Substitutions in a minibinder against holo-[acyl-carrier-protein] synthase

The target is holo-[acyl-carrier-protein] synthase from Propionibacterium, an enzyme that activates acyl carrier protein by attaching its phosphopantetheine arm. The binding site spans several helices and a loop rich in proline and alanine.

Target sequence: MGVGIDMVDVAEVTSALERHGRHYLDRVYAPAEQAETASMSPRRMREYLAGRFAAKEAVLKALRPPPCAAAALTQIVVTGAGGAPRVELAGNLLAWWRSSGHGPVDVSISHTRVMAVAVARTDQGPGPGTQEGDDDEQDGADGA

Starting binder, a three-helix design of 81 residues: NEKLDKLFDEIEALYLKIVEAAKKSDDPEVKAILQAAWYLWMYIQFKGPPKAESDEELEKLYKKAIEILEKALEKIEEINQ

The two are predicted to dock like this:
Amino acid sequence: MGVGIDMVDVAEVTSALERHGRHYLDRVYAPAEQAETASMSPRRMREYLAGRFAAKEAVLKALRPPPCAAAALTQIVVTGAGGAPRVELAGNLLAWWRSSGHGPVDVSISHTRVMAVAVARTDQGPGPGTQEGDDDEQDGADGA
Amino acid sequence: NEKLDKLFDEIEALYLKIVEAAKKSDDPEVKAILQAAWYLWMYIQFKGPPKAESDEELEKLYKKAIEILEKALEKIEEINQ
């Protein structure tokens, strides 16, 4: 089981978006997340994007991918504007996740005008060998 | 900003090369270099850009990261020979 939490200053995230524009938006947020902002007011978009930023950090803390997973922020896709957030993994992070033993990732996001907080959680996923309980297996002592 | 995009893409490509080069070694120094590169890669994605006060500052940060990662890759390749 993994748990991660993160808190971010809404103004810090939105100032970075204003200063660095399209470059920053495209390097932090996946197309699906950006598409959800199309109908939002500028204020709601800022709160939304700050919340997703916090969620991505929380997810990484919960999963703790190794350096070889080469995780990137756009590979953590957090959608579901207006409802319960959904987390989908992509790319190298998804590939690693599939063999990691983690189950699906759940996220909760809350914010005020000034701060966004996210909590991410993953349980252990289905393991190999889902049927257990036969003690009569005596493969030879060589085991091999 | 196409310049920033290209620099970021170069950072990511260098990081991936470091990952591949490090897979071939059990040397503790290679593992330490990979871990340092990982922290830099995370910094470039999360903490660095919000602290850069302009695109020019962000460009300088990206160029410095490229220099560091290039040296890291060269060092791993030397150790692997």

All structures and outcomes here come from a structural model, so they are predictions that no measurement has verified. Each mutant is made from the current lead, the best design up to that point, and is compared with it. The starting binder is the first lead, and substitutions always refer to binder residues.

The first mutant is Y62L, in the binder's third helix, where the tyrosine lies against target H23 and hydrogen bonds to it. It is predicted to bind far worse, and the model finds no reliable placement for it. Leucine has neither an aromatic ring nor a hydroxyl, so it probably cannot partner the histidine as tyrosine does.

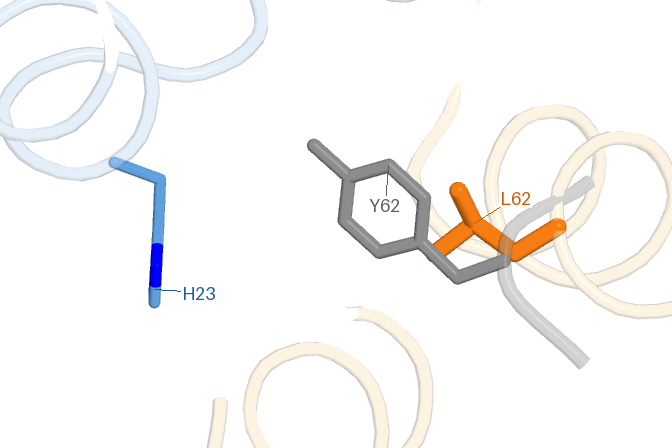
Y62L beside target H23, with the old side chain in gray, the new one in orange and target residues in blue. Each close-up shows one of several predicted models, with close polar atoms joined by dashes; the text counts only contacts that most of the models share.

W38D, in the second helix, replaces a tryptophan that rests on P67 and A71 of the target loop. Predicted binding is much worse, with no dependable arrangement of the complex. A likely reason is that this nonpolar patch suits a broad ring and offers little to a small, charged side chain that prefers water.

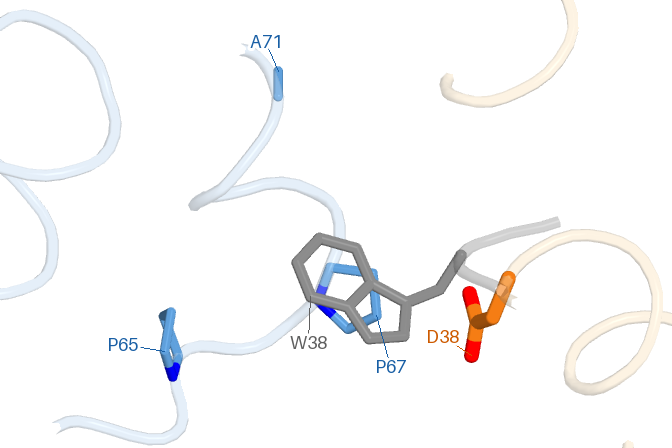
W38D with target P65, P67 and A71.

In the first helix, D5L changes an aspartate that hydrogen bonds to target H23 and lies against target R27, forming a salt bridge with it. This mutant is predicted to bind far worse. The leucine only grazes those residues, and binder D9 also loses its salt bridge to R27. Removing the carboxylate appears to loosen the whole polar cluster around the arginine.

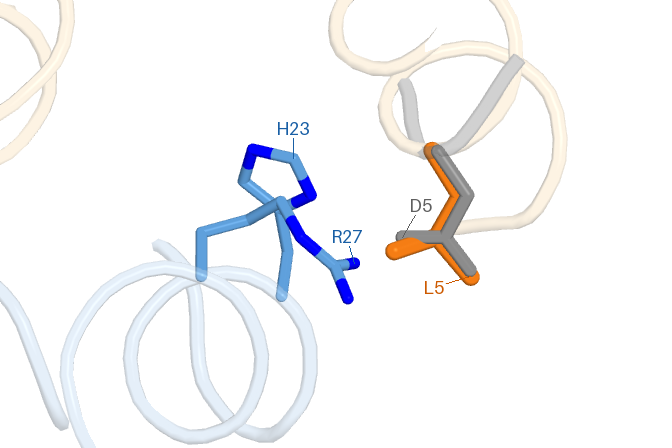
D5L with target H23 and R27.

E53P lies in the binder loop between the second and third helices, where the glutamate just brushes target R19. The model predicts much worse binding and cannot settle on how the mutant docks. So faint a contact hardly explains the loss. Proline restricts the backbone and has no amide hydrogen, so it may distort a loop whose neighboring residue, A52, hydrogen bonds to the target.

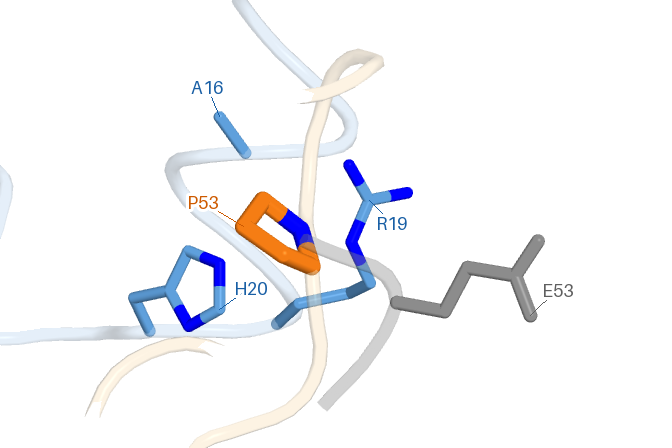
E53P, laid onto the current lead's pose, with target A16, R19 and H20.

Near the start of the first helix, L4T alters a leucine that sits against target H23. The mutant is predicted to bind far worse, and its position on the target becomes uncertain. Threonine is shorter, more polar and less suited to a helix, so it may both uncover the histidine and unsettle this end of the binder.

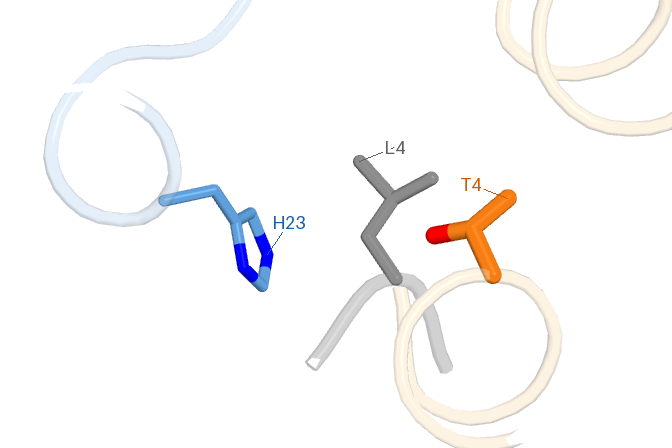
L4T beside target H23.

L58N exchanges a third-helix leucine that leans on target H20. Here the prediction is for much worse binding, with no trustworthy model of the complex. Histidine can hydrogen bond, but its ring also has flat faces that suit nonpolar neighbors. The leucine probably provides such a surface, which asparagine would not.

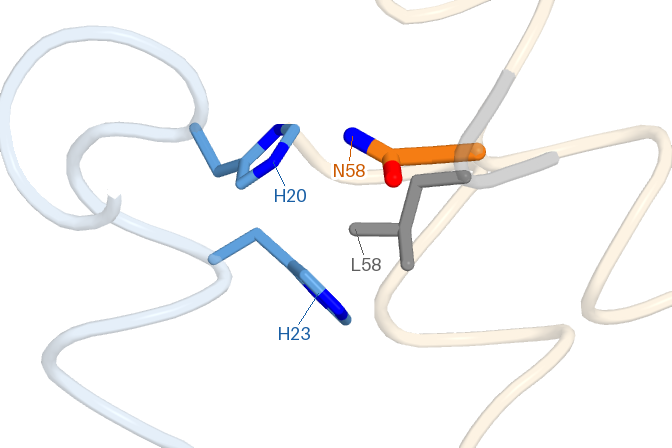
L58N, laid onto the current lead's pose, with target H20 and H23.

D5E lengthens the aspartate that engages target H23 and R27 by one methylene group, keeping its charge. It is predicted to bind far worse, and the model yields no convincing binding mode. Taken with D5L, this suggests that the position needs a carboxylate held at the right distance from the backbone. A substitution that is chemically conservative can still disrupt geometry.

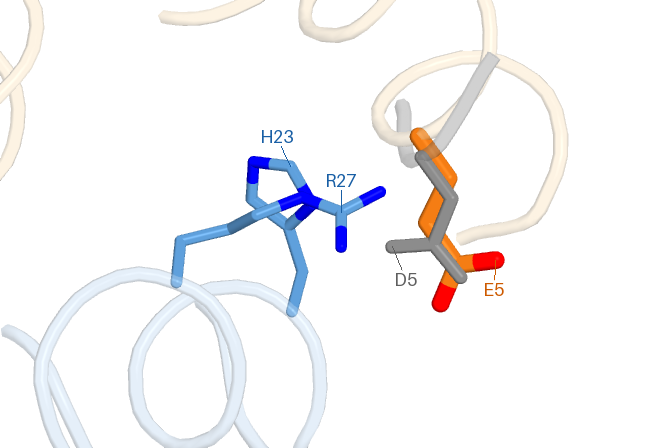
D5E with target H23 and R27.

S54T adds a methyl group to a binder loop serine that lies at the fringe of target R19 and H20. The mutant is predicted to bind better and becomes the current lead. The threonine has only a glancing contact with H20, so the contacts do not explain the gain. Its branched side chain might steady the turn into the third helix.

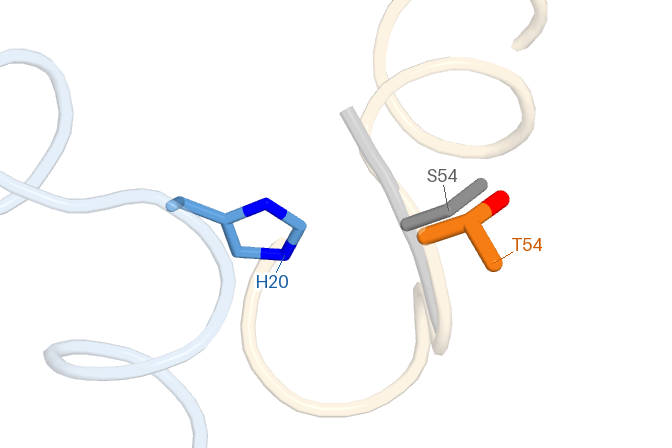
S54T beside target H20.

F46L, in the second helix, changes a phenylalanine nestled among target F53, K56, E57, L60 and L73. Binding is predicted to be worse, so the lead keeps F46. The leucine still meets F53, E57 and L73, reaches target V28 and makes a backbone hydrogen bond to target Y24, but it loses K56 and L60. Binder W38 also slips away from target P65 and A71. The smaller side chain seems to fill this pocket less well, perhaps shifting the helix.

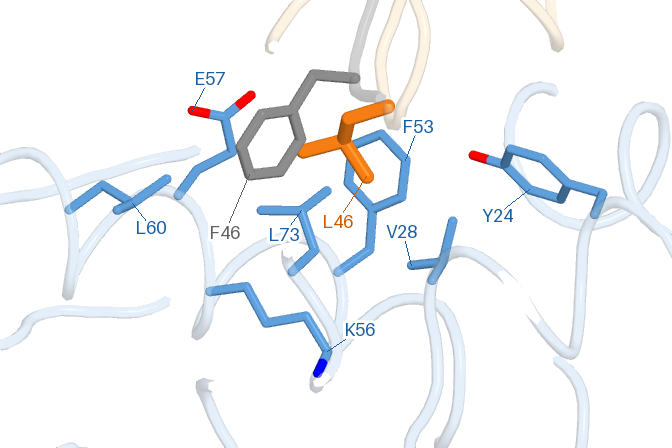
F46L with target Y24, V28, F53, K56, E57, L60 and L73.

At the start of the third helix, D55N turns an aspartate that hydrogen bonds to target H20 into its neutral amide. The mutant is predicted to bind worse and is set aside. Asparagine keeps the hydrogen bond, and binder D5 even gains a backbone hydrogen bond with target R27, so the contacts give no clear reason for the decline.

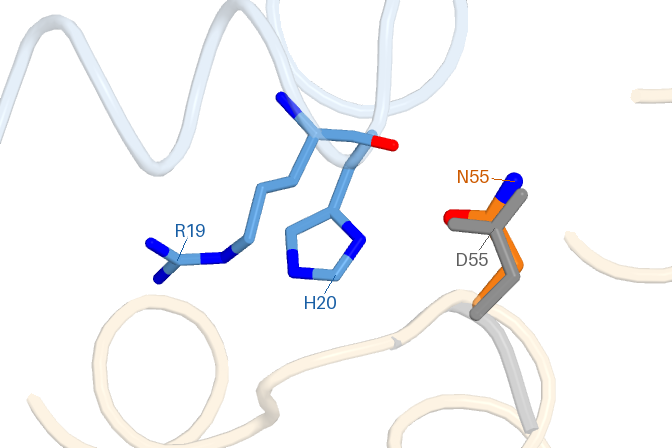
D55N with target R19 and H20.

P50F sits at the end of the second helix, where the proline touches target E12 and A16 and makes a backbone hydrogen bond to target R19. This mutant is predicted to bind far better, and it takes over as the current lead, carrying S54T with it. The phenylalanine keeps those contacts and extends to target V8, V13 and F53. Elsewhere, binder D5 gains a backbone hydrogen bond with target R27, while binder K47 loses its salt bridge to target E57, and binder W38 and F46 lose touch with target P65 and K56, respectively. The ring probably fills a hydrophobic recess that proline could not reach, burying enough surface to outweigh those losses.

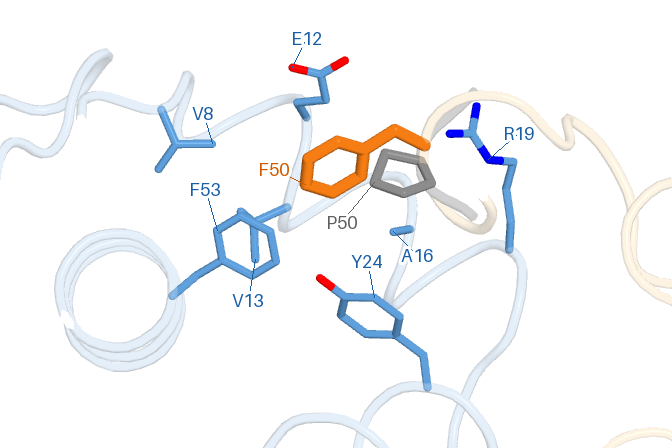
P50F with target V8, E12, V13, A16, R19, Y24 and F53.

A52I enlarges a binder loop alanine that makes backbone hydrogen bonds to target R19 and H20. The model predicts far worse binding. The bond to H20 survives and the bond to R19 is lost, while binder F50 picks up a contact with target Y24. A bulky, branched side chain probably crowds the loop out of its close fit.

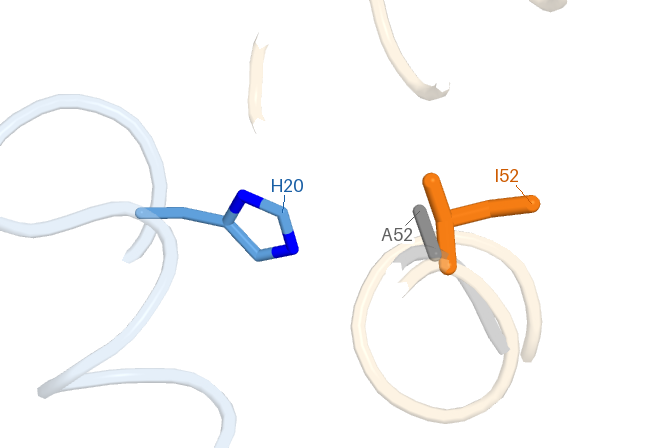
A52I beside target H20.

W38Y swaps one aromatic residue for another where the lead's tryptophan covers target P67, A70 and A71. Predicted binding is about the same, and the lead retains W38. Tyrosine stays on P67 but gives up the alanines. Considering W38D as well, a ring against the proline seems to matter more than the full reach of tryptophan.

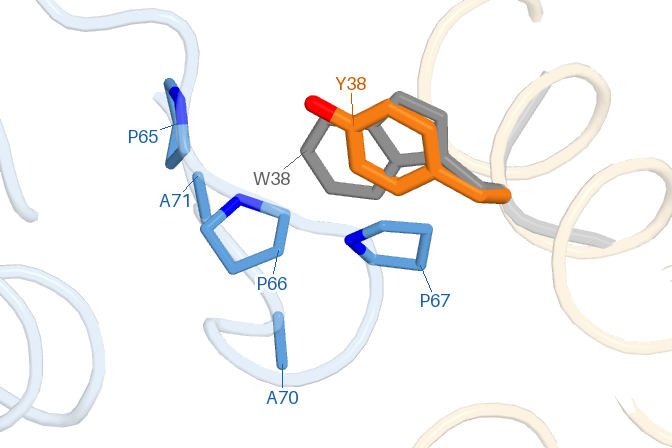
W38Y with target P65, P66, P67, A70 and A71.

K60A shortens a third-helix lysine that has no lasting contact with the target. The mutant is predicted to bind about as well as the current lead, which stays in place. Alanine is likewise clear of the interface and is well suited to a helix, so it probably disturbs little.

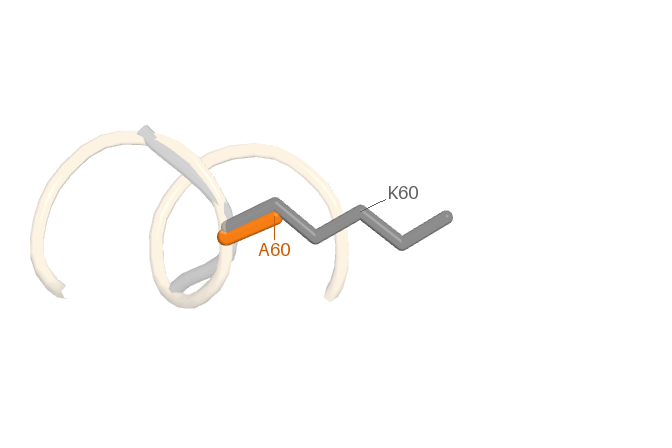
K60A, with no target residue near enough to be drawn.

A52S adds a hydroxyl to the loop alanine whose backbone hydrogen bonds involve target R19 and H20. Predicted binding is essentially unchanged, so the lead keeps alanine. Serine preserves both bonds. The contrast with isoleucine suggests that small size matters more than polarity at this position.

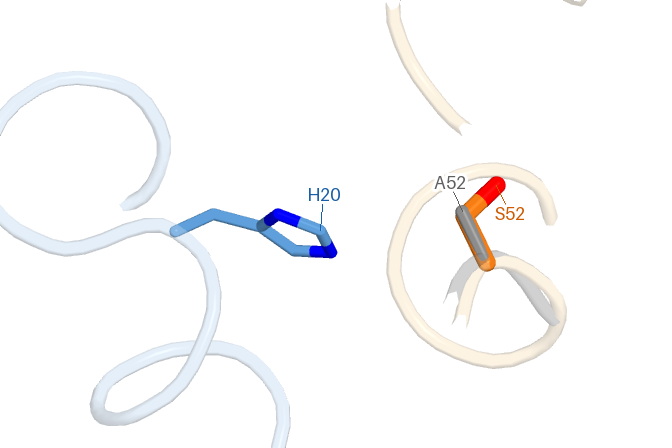
A52S beside target H20.

Y15F removes the hydroxyl from a first-helix tyrosine that hydrogen bonds to the backbone of target P67 and rests against target A70. The model predicts similar binding, and the substitution is not carried forward. Phenylalanine cannot make the hydrogen bond, but its ring contacts both P67 and A70. Either the bond adds little, or the nonpolar contact makes up for it.

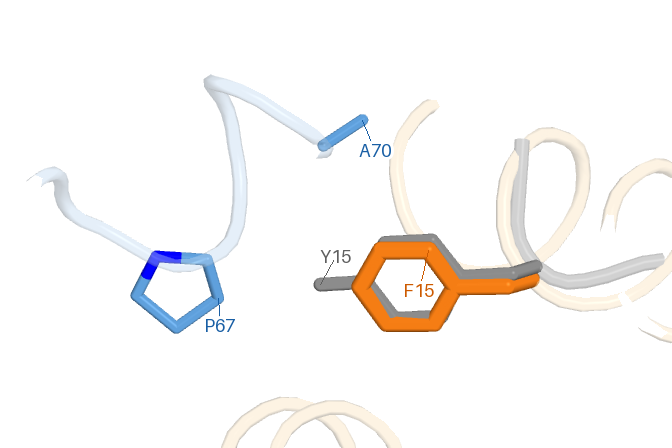
Y15F with target P67 and A70.

D9N neutralizes a first-helix aspartate that forms a salt bridge with target R27. This mutant is predicted to bind much as the current lead does, and does not replace it. The asparagine only skims R27, and binder D5 loses its backbone hydrogen bond with that arginine. The D9 bridge appears dispensable, perhaps because D5 still supplies a negative charge nearby.

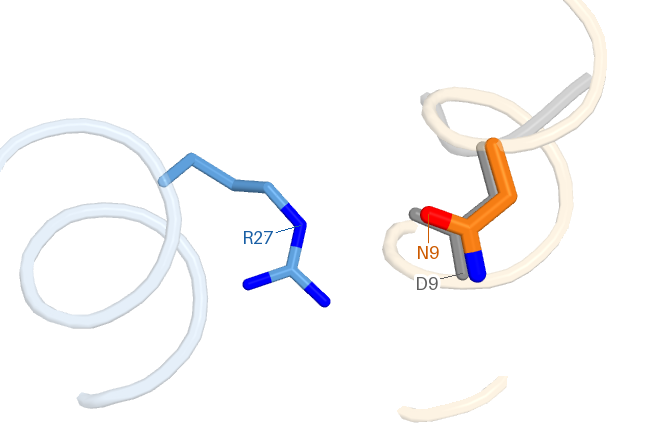
D9N beside target R27.

D55V puts a nonpolar residue in place of the aspartate that hydrogen bonds to target H20. Predicted binding hardly changes, and the lead stands. Valine makes only faint contact with target R19 and H20, so neither the hydrogen bond nor the charge seems essential in this lead. That leaves the D55N result unexplained, although that mutant was made before P50F and the background may matter.

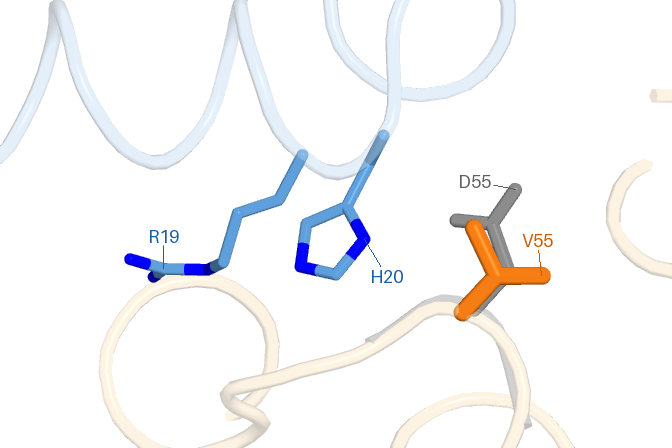
D55V with target R19 and H20.

The best design overall is P50F/S54T. It is predicted to bind far better than the starting binder, with a confidently modelled interface, and P50F accounts for the larger step.

Final binder: NEKLDKLFDEIEALYLKIVEAAKKSDDPEVKAILQAAWYLWMYIQFKGPFKAETDEELEKLYKKAIEILEKALEKIEEINQ

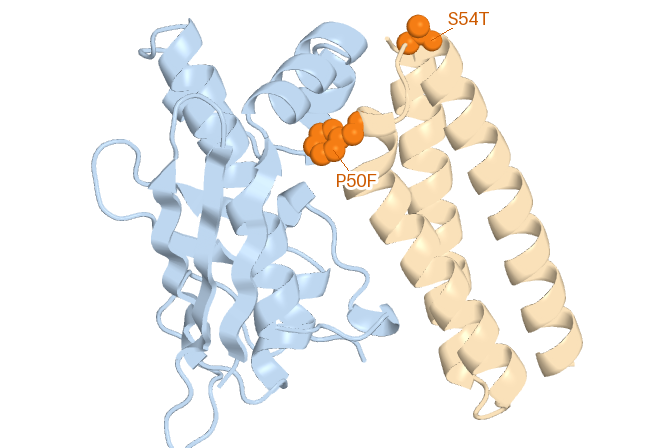
The whole final complex, with the target in pale blue, the binder in pale orange and the side chains changed by P50F/S54T as orange spheres.

For this target, the predictions favor aromatic side chains on its nonpolar surfaces. Phenylalanine at binder position 50 reaches target V8, V13 and F53, and phenylalanine at 46 is preferred to leucine among target F53, L60 and L73. Against the loop around target P67, position 38 accepts tryptophan or tyrosine, and position 15 tyrosine or phenylalanine. Binder V19, L34, W41 and Q45 also contact this loop or the adjoining L73, but were not varied.

Around target H20, H23 and R27, the predictions favor keeping binder L4 and Y62 against H23, L58 against H20, and aspartate specifically at position 5. In the binder loop they favor a small residue at 52, preserving the backbone bonds to target R19 and H20, and threonine over serine at 54. Positions 9 and 60 look more tolerant, while position 55 gives mixed results. The changes to avoid, according to the model, are small polar residues in place of the hydrophobic contacts at 4, 38 and 58, leucine at 62, a longer or nonpolar side chain at 5, bulk at 52 and proline at 53.